The target is maltose O-acetyltransferase from the FCB group of bacteria.

Target sequence: MSSQFEQLGNKVLLRRPLNVVGAGNMRIGDASTVGKGSTLSAWKTTGLAMKGLIIGHDTHIGEYAHITCAHHIVIGNHVLTGRWITITDNAHGEYTAAMLECPPIDRPITSKGAVIIGDKVWLGDKVTILSGVTIGDQAIVGANAVVTSDVPSRAIVAGNPARIIKVLED

Starting minibinder sequence: MKDQLEILIGMSDKELLEIFKILFADDEKAEEFLKDFKKLKKQYKKDYKKKGKEKAYDYLYKKKVMPFNWTNGDEDYIPF

The two are predicted to dock like this:
Amino acid sequence: MSSQFEQLGNKVLLRRPLNVVGAGNMRIGDASTVGKGSTLSAWKTTGLAMKGLIIGHDTHIGEYAHITCAHHIVIGNHVLTGRWITITDNAHGEYTAAMLECPPIDRPITSKGAVIIGDKVWLGDKVTILSGVTIGDQAIVGANAVVTSDVPSRAIVAGNPARIIKVLED
Amino acid sequence: MKDQLEILIGMSDKELLEIFKILFADDEKAEEFLKDFKKLKKQYKKDYKKKGKEKAYDYLYKKKVMPFNWTNGDEDYIPF
Repeated sequence: MSSQFEQLGNKVLLRRPLNVVGAGNMRIGDASTVGKGSTLSAWKTTGLAMKGLIIGHDTHIGEYAHITCAHHIVIGNHVLTGRWITITDNAHGEYTAAMLECPPIDRPITSKGAVIIGDKVWLGDKVTILSGVTIGDQAIVGANAVVTSDVPSRAIVAGNPARIIKVLED
Repeated sequence: MKDQLEILIGMSDKELLEIFKILFADDEKAEEFLKDFKKLKKQYKKDYKKKGKEKAYDYLYKKKVMPFNWTNGDEDYIPF
């Protein structure tokens, strides 16, 4: 592989075609998979500290995923995702009156904080996870959800914006 | 605190179907997954009795993940 990952575990399966930009800022744990047609990006951009994209062990990312890291994205262990997911820790600018005077493409890349996805999280098809979100362990995110706020552990969320439907309890 | 799988195994078919309809946003897929989940639940319970909890989890995870996630196919057809 002409790109060199910061860390690539044993028995990792990266299905082609795969677009990887900034592999030196990526760690992928043992036995994890990334489905075909996906894009993994971990660029150093203007003004943001790059802590990297970390994917745990035994985590399975579906086909055609887009994971774009400008600061920090952590995906835990035993995570299962559907196809066409989007995970991003960045966007063009904040919604302030002053920033709205600037065309979106000219606005600086910003981040509301790291995206943290816990262990044993289950994401449906076409889920979008936005900047600064923490998803607790064992949460379930329904297909087509757009997650804009933190999700508690073992919560089931759905919709755009995602809302809690149920919390799994003992 | 119970693991997600233990919680799901304890749920009724009606509750599971509601959760799977949310997960897949597709009633037909949810119904198909429920059918498969019930088979996995039976196998898990058998392995739990014979081999204990840790090995039942290992077997279920490894066998289900490996066949579906290592095929070149059809992860959008494979229940999550």

All structures and binding outcomes here are predictions from modeled complexes, not measurements.

## Step 1: positions 19, 25 and 80

What does I19→S + A25→L + F80→T do to the starting binder?

Result: Computed binding goes down sharply, and the starting design remains the parent sequence. In the parent, helix 2 residue I19 rests against target I156, terminal F80 lies against target L80 and W122, and loop residue A25 only grazes the target. The variant cannot be placed reliably. Trading two hydrophobic contacts for small polar side chains is a plausible cause.

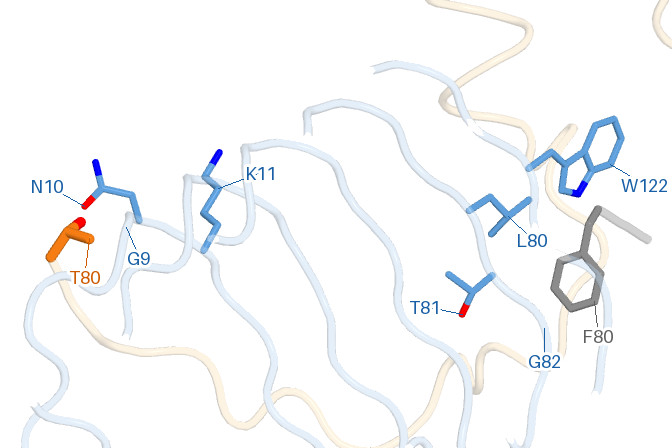
F80→T near target L80 and W122, with the variant laid onto the earlier pose, the old side chain gray, the new one orange and target residues blue. Dashes in these pictures mark polar contacts in a single prediction; the discussion ignores those that don't recur across predictions.

## Step 2: positions 3, 22 and 65

How does D3→V + I22→V + V65→A fare?

Result: The variant is a poorer predicted binder, has no dependable pose and is dropped. Valine cannot keep the salt bridge from binder D3 to target K120, and at position 22 it offers less surface to target I165. Either loss could matter. Binder V65, in helix 4, has no stable contact to lose.

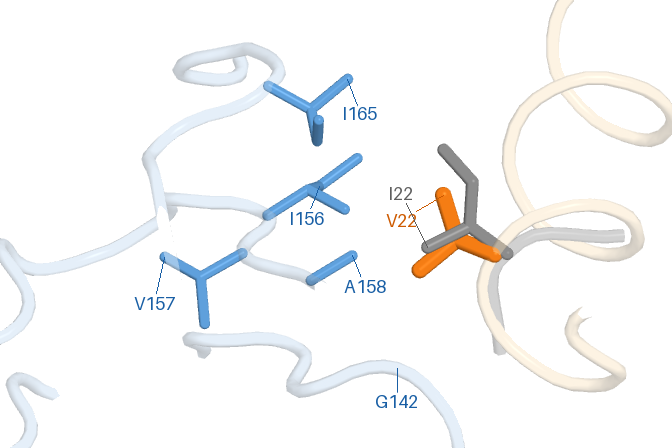
I22→V near target I156, V157 and I165.

## Step 3: positions 64 and 69

What follows from K64→V + N69→Y in the binder's fourth helix?

Result: The pair is predicted to boost binding, and the variant becomes the parent sequence. Neither position holds a consistent target contact before or after, so direct contacts do not explain the gain. The pose shifts, however, and binder W70 now meets target R15. A more hydrophobic helix surface may favor a different seating.

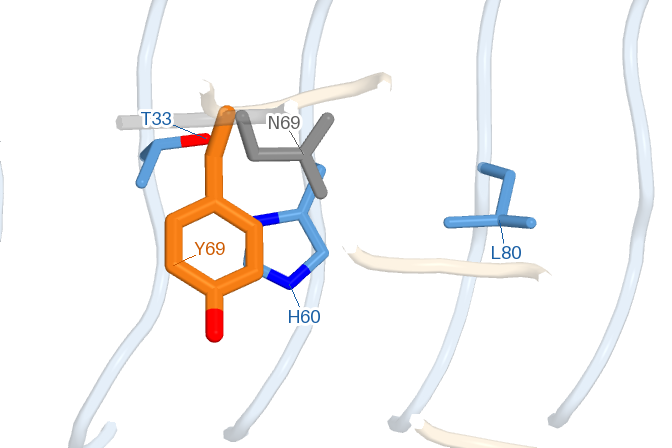
N69→Y with target T33, H60 and L80.

## Step 4: positions 61, 67 and 72

What is the effect of Y61→W + P67→A + N72→L in the same helix?

Result: The predicted effect is strongly positive, and all three replacements enter the parent sequence. None of these positions engages the target steadily beforehand. Now binder W61 lies against target H60 and H78, while L72 contacts target R83 and D125 and hydrogen-bonds to R83 through its backbone. A67 stays clear of the target, but removing a proline may make the helix more regular.

Binder Q4 and L5 also reach target W122, while the F33 and W70 contacts fade. In this complex, the previously introduced V64 touches target W122, and Y69 hydrogen-bonds to the backbone of target H60 and T81. The credit cannot be assigned to any single replacement.

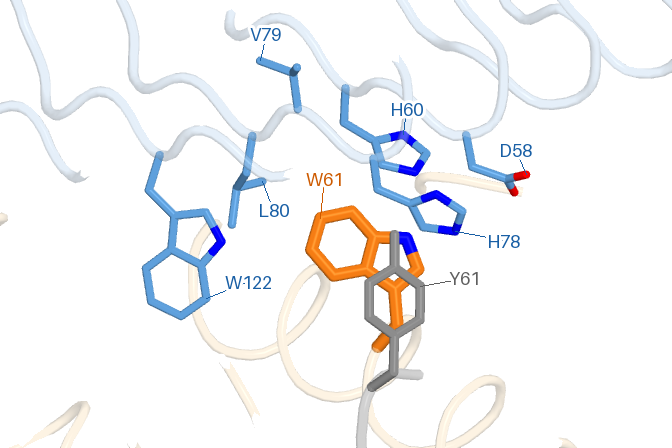
Y61→W near target H60, H78 and L80.

## Step 5: positions 4, 53 and 68

How does the binder respond to Q4→M + K53→R + F68→H?

Result: Computed binding holds about level, and the parent sequence stays. In helix 1, M4 gives up glutamine's side-chain hydrogen bonds but still lies against target W122, Q138 and I140, and adds L168. In helix 4, H68 keeps target L80 and exchanges the T81 and G82 contacts for a hydrogen bond to W122. Position 53 remains uninvolved. Gains and losses may cancel.

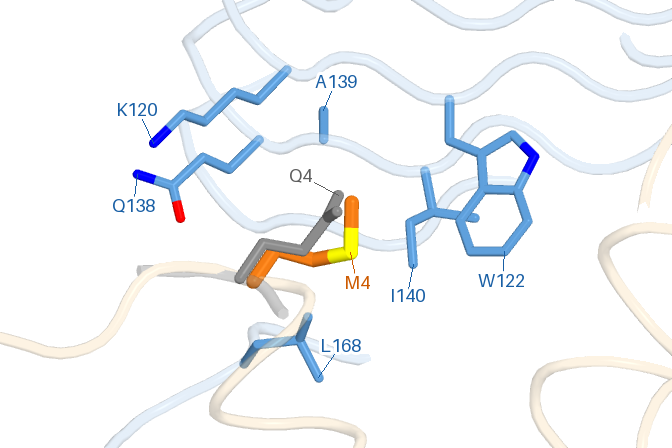
Q4→M among target W122, Q138, I140 and L168.

## Step 6: positions 68, 69 and 72

What happens with F68→Q + Y69→F + L72→H?

Result: The set is predicted to destabilize the complex greatly and is rejected. Without a hydroxyl, binder F69 loses the hydrogen bonds to the backbone of target H60 and T81. Q68 hydrogen-bonds to target W122 but leaves T81 and G82, and H72 adds hydrogen bonds to target R83 and D125. These new polar links apparently cannot offset the looser hold around T81.

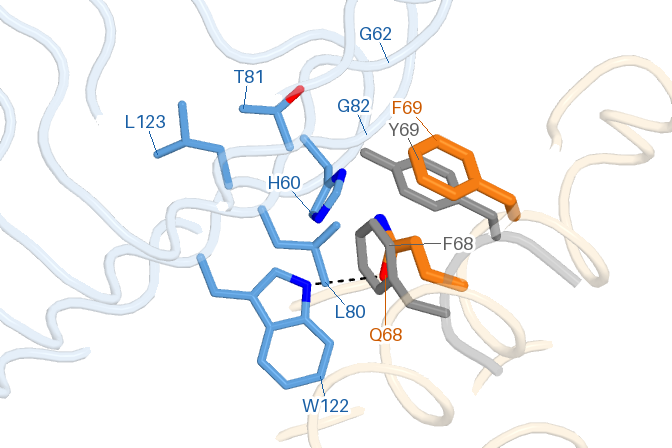
Y69→F and F68→Q near target H60, L80, T81 and W122.

## Step 7: positions 11, 77 and 79

What comes of the loop replacements M11→L + Y77→Q + P79→L?

Result: The predicted effect is neutral, so the parent sequence is kept. Binder Y77 hydrogen-bonds to target T33 and leans on H60. Q77 retains a T33 bond and adds others to target R15 and the I61 backbone, suggesting that either polar side chain can serve here. Positions 11 and 79 only skim the target in both versions.

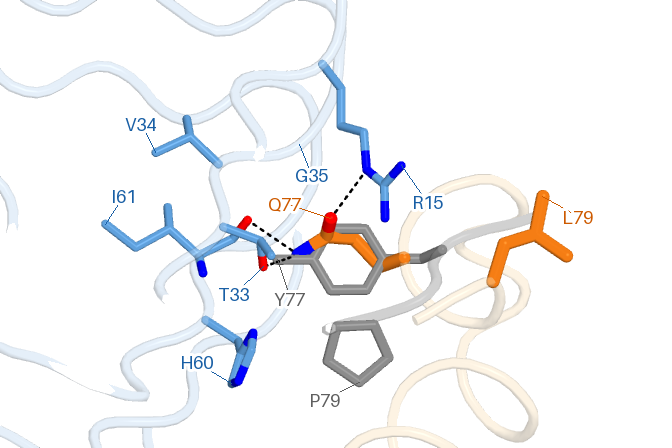
Y77→Q and P79→L near target R15, T33, H60 and I61.

## Step 8: positions 8, 23 and 68

How does L8→V + L23→Y + F68→R compare with the parent?

Result: This is a much poorer predicted binder and is set aside. The shorter V8, in helix 1, no longer reaches target W122. In helix 2, Y23 keeps W122 but leaves target I140 for L123 and G124, hydrogen-bonding to the L123 backbone. R68 forms a salt bridge with target D125 while losing T81 and G82. The weaker hydrophobic cover of W122 and I140 may outweigh the polar gains.

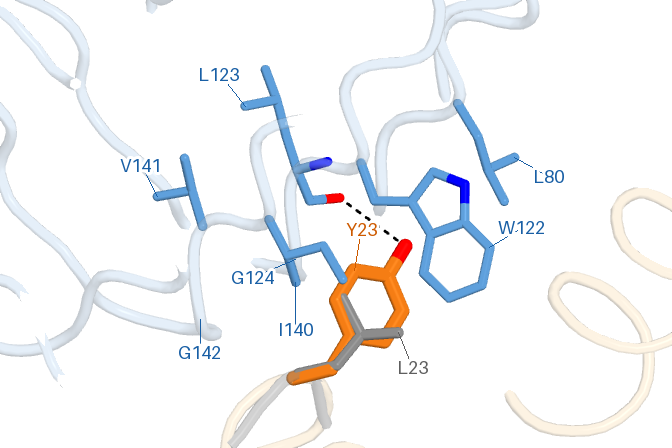
L23→Y near target W122, L123, G124 and I140.

## Step 9: positions 3, 11 and 79

What does D3→E + M11→T + P79→M change?

Result: Predicted binding is essentially unchanged, and so is the parent sequence. Binder E3 preserves the salt bridge with target K120, as expected when one acid replaces another. T11 and M79 lose only glancing loop contacts. A new salt bridge from binder E15 to target K166 brings no evident net benefit.

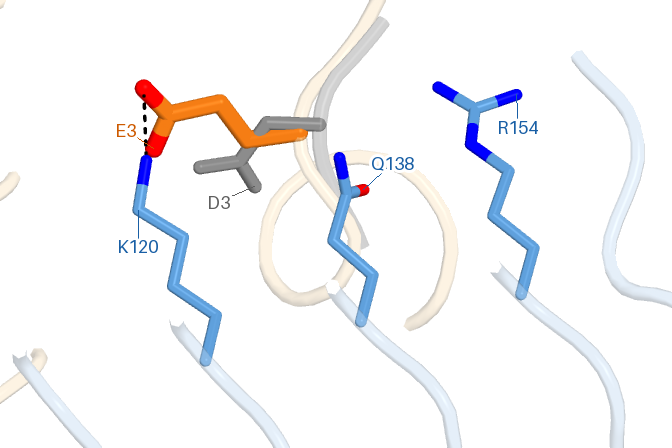
D3→E beside target K120.

## Step 10: positions 4, 8 and 23

Where does Q4→E + L8→I + L23→N leave the complex?

Result: The replacements are predicted to diminish binding severely and are discarded. All three original binder residues touch target W122, and the variant has no reliable placement. Glutamate cannot donate glutamine's hydrogen bonds to the backbone of target K120 and Q138. Methionine, which is tolerated here, cannot either, so a charge beside hydrophobic residues is the likelier problem at this position. Polar N23 and the differently branched I8 may also fit the patch badly.

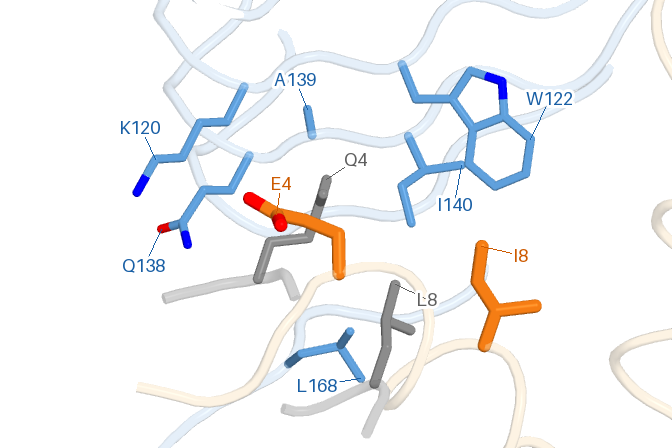
Q4→E and L8→I near target K120, W122, Q138 and I140.

## Step 11: positions 24 and 33

What is the outcome of F24→L + F33→V in helices 2 and 3?

Result: Computed binding goes down a long way, and the parent sequence stands. The contacts explain little: binder F24 and L24 both just brush target A143, and F33 has only a faint W122 contact to lose. Binder I22 does slip off target I165. The phenylalanines may support the binder's own fold and so position its contact residues.

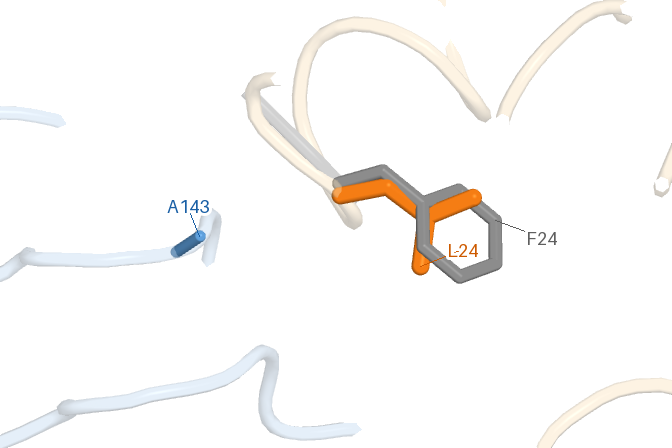
F24→L near target A143.

## Step 12: positions 22, 23 and 68

How does I22→L + L23→F + F68→N perform?

Result: The variant is a comparable predicted binder and is not adopted. Binder L22 retains target I165 but loses I156. F23 keeps target W122 and I140 and extends to L123 and G124, and both positions preserve their backbone hydrogen bonds with target A143. N68 touches only target L80, so a ring at 68 appears dispensable, at least in this combination.

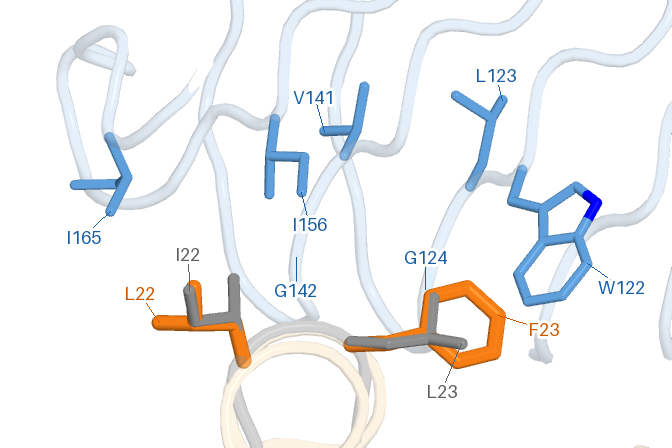
L23→F and I22→L near target W122, L123, I156 and I165.

## Step 13: positions 18, 64 and 69

What does E18→D + V64→P + Y69→F do?

Result: The predicted effect is strongly negative, and nothing is carried forward. Binder F69 again lacks the hydrogen bonds to the target backbone, and here it also loses L80 and T81. P64 gives up valine's contact with target W122 and may kink helix 4, consistent with binder W61 leaving target H60. D18 loses only a marginal contact with target K166.

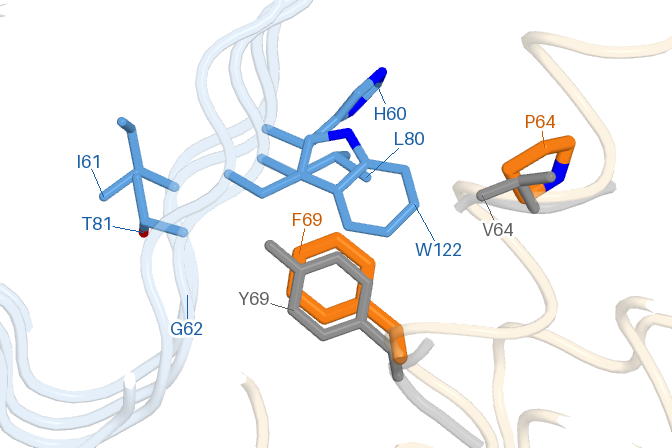
Y69→F and V64→P near target H60, L80, T81 and W122.

## Step 14: positions 4, 69 and 78

What results from Q4→M + Y69→W + I78→E?

Result: The complex is predicted to be about as stable as before, and the parent sequence is retained. Binder W69 spreads across target T33, H60, I61, G62 and L80, and hydrogen-bonds to the T81 backbone. Tryptophan, like tyrosine but unlike phenylalanine, carries a hydrogen-bond donor, which may explain the tolerance. M4 again lies against target W122 and I140, and E78 loses only slight loop contacts.

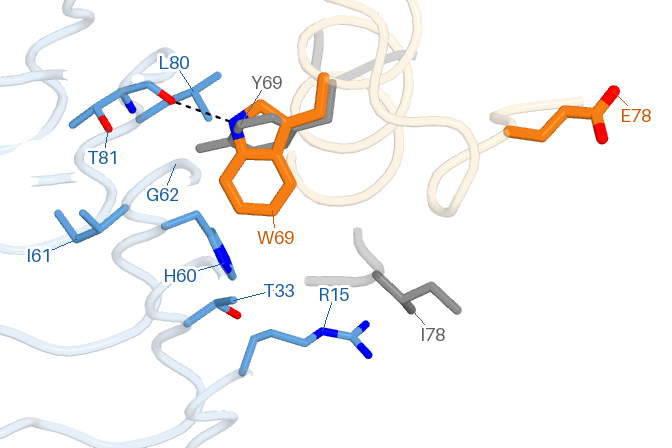
Y69→W and I78→E near target R15, T33, H60 and T81.

## Step 15: positions 7 and 23

How does the binder fare with I7→Y + L23→S?

Result: The pair is predicted to diminish binding greatly and is not kept. Binder S23 preserves the backbone hydrogen bond with target A143, but its small polar side chain loses W122 and I140. In helix 1, Y7 retains target L168 and trades R154 for E169, hydrogen-bonding to its backbone. The lost hydrophobic contacts at 23 are the likelier cause, though Y7 may contribute.

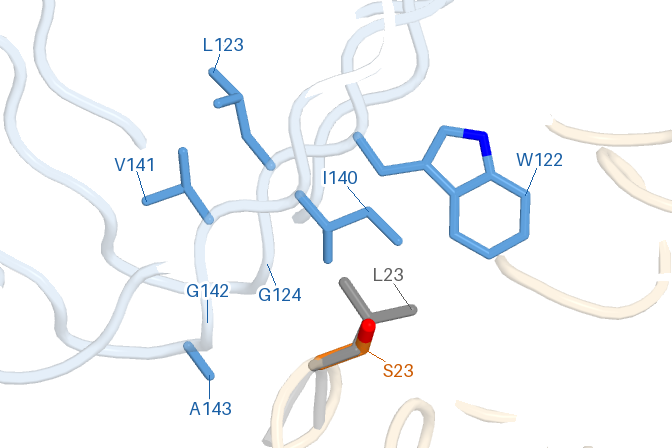
L23→S near target W122, I140 and A143.

## Step 16: positions 61 and 68

What is the effect of W61→Y + F68→Y?

Result: Computed binding hardly moves, leaving the parent sequence in place. Binder Y61 still lies against target H60 and H78 and adds a hydrogen bond to the D58 backbone. Y68 keeps phenylalanine's contacts and hydrogen-bonds to the backbone of target G82 and L123. Binder Q4 and L5 meanwhile lose target W122, perhaps offsetting these gains.

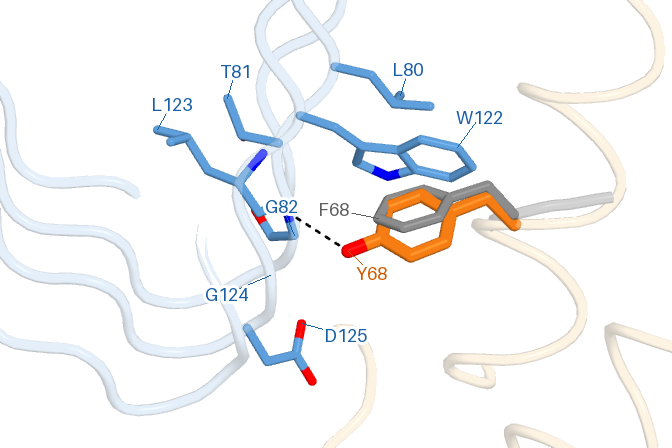
F68→Y near target L80, G82, W122 and L123.

## Step 17: positions 2 and 15

What follows from K2→I + E15→R?

Result: The replacements are predicted neither to boost nor to diminish binding, and the parent sequence stays. Binder K2 hydrogen-bonds through its backbone, which may be why its side chain can change: I2 keeps the bond to target R154 and still touches D170, though that second bond is lost. In helix 2, the new arginine loses a faint contact with target K166, which pairs with binder E18 instead.

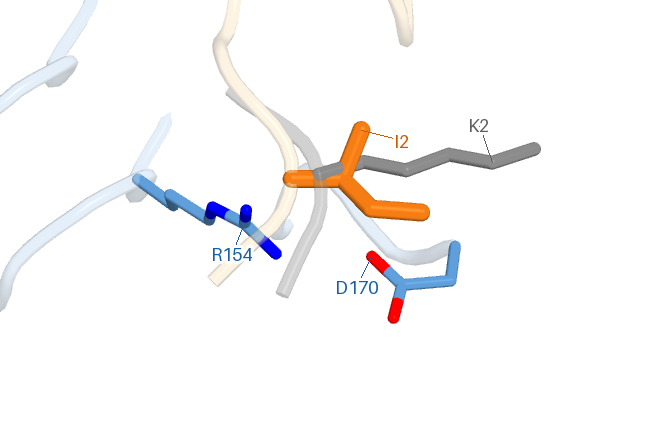
K2→I beside target R154 and D170.

## Step 18: positions 8, 15 and 20

How does L8→M + E15→N + F20→L compare with the parent?

Result: The predicted effect is negligible, and the variant is not taken up. Binder M8, long and hydrophobic, touches target W122 as leucine does. In helix 2, N15 and L20 give up only weak contacts with target K166 and W122, respectively.

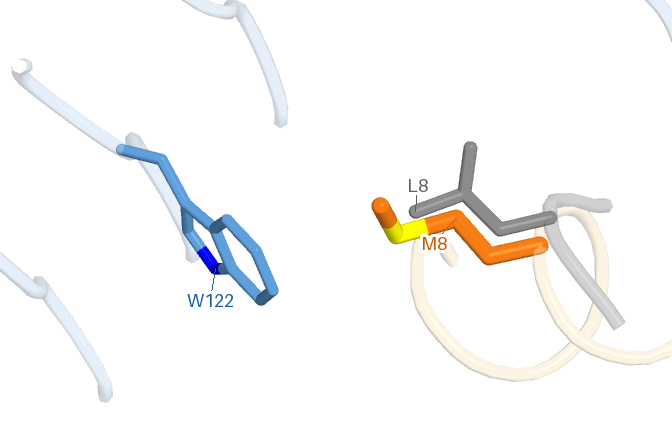
L8→M beside target W122.

## What this target asks of a binder

The best design is the one from step 4, carrying Y61→W + K64→V + P67→A + N69→Y + N72→L. It is a far better predicted binder than the start, and its interface is modeled with confidence.

Final sequence: MKDQLEILIGMSDKELLEIFKILFADDEKAEEFLKDFKKLKKQYKKDYKKKGKEKAYDYLWKKVVMAFYWTLGDEDYIPF

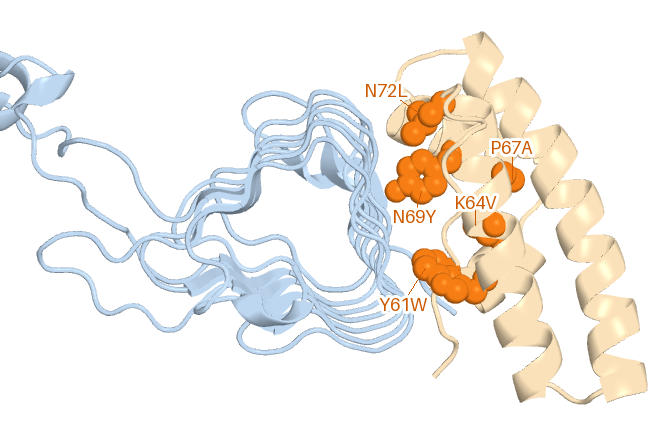
The final complex, with the target pale blue, the binder pale orange and the side chains that differ from the start as orange spheres.

The predictions favor hydrophobic cover of target W122 and I140: leucine or phenylalanine at binder position 23, leucine or methionine at 8, and glutamine or methionine at 4. Beside these, they favor an acid at 3 for target K120, and isoleucine or leucine at 22 against target I165, with the backbone at 22 and 23 bonded to target A143.

Along helix 4, they favor tryptophan or tyrosine at 61 against target H60 and H78, and an aromatic hydrogen-bond donor at 69 for the backbone of target T81. V64 and L72 supply further contacts with target W122 and R83. Position 68 accepts several neutral side chains, and positions 11, 15 and 79 appear permissive.

Because the replacements come in groups, the warnings are inferences. The predictions argue against small polar residues or tyrosine at 23, glutamate at 4, phenylalanine at 69, proline at 64, and shrinking F24 and F33 together. Extra hydrogen bonds or salt bridges do not reliably improve computed binding when existing hydrophobic contacts are lost.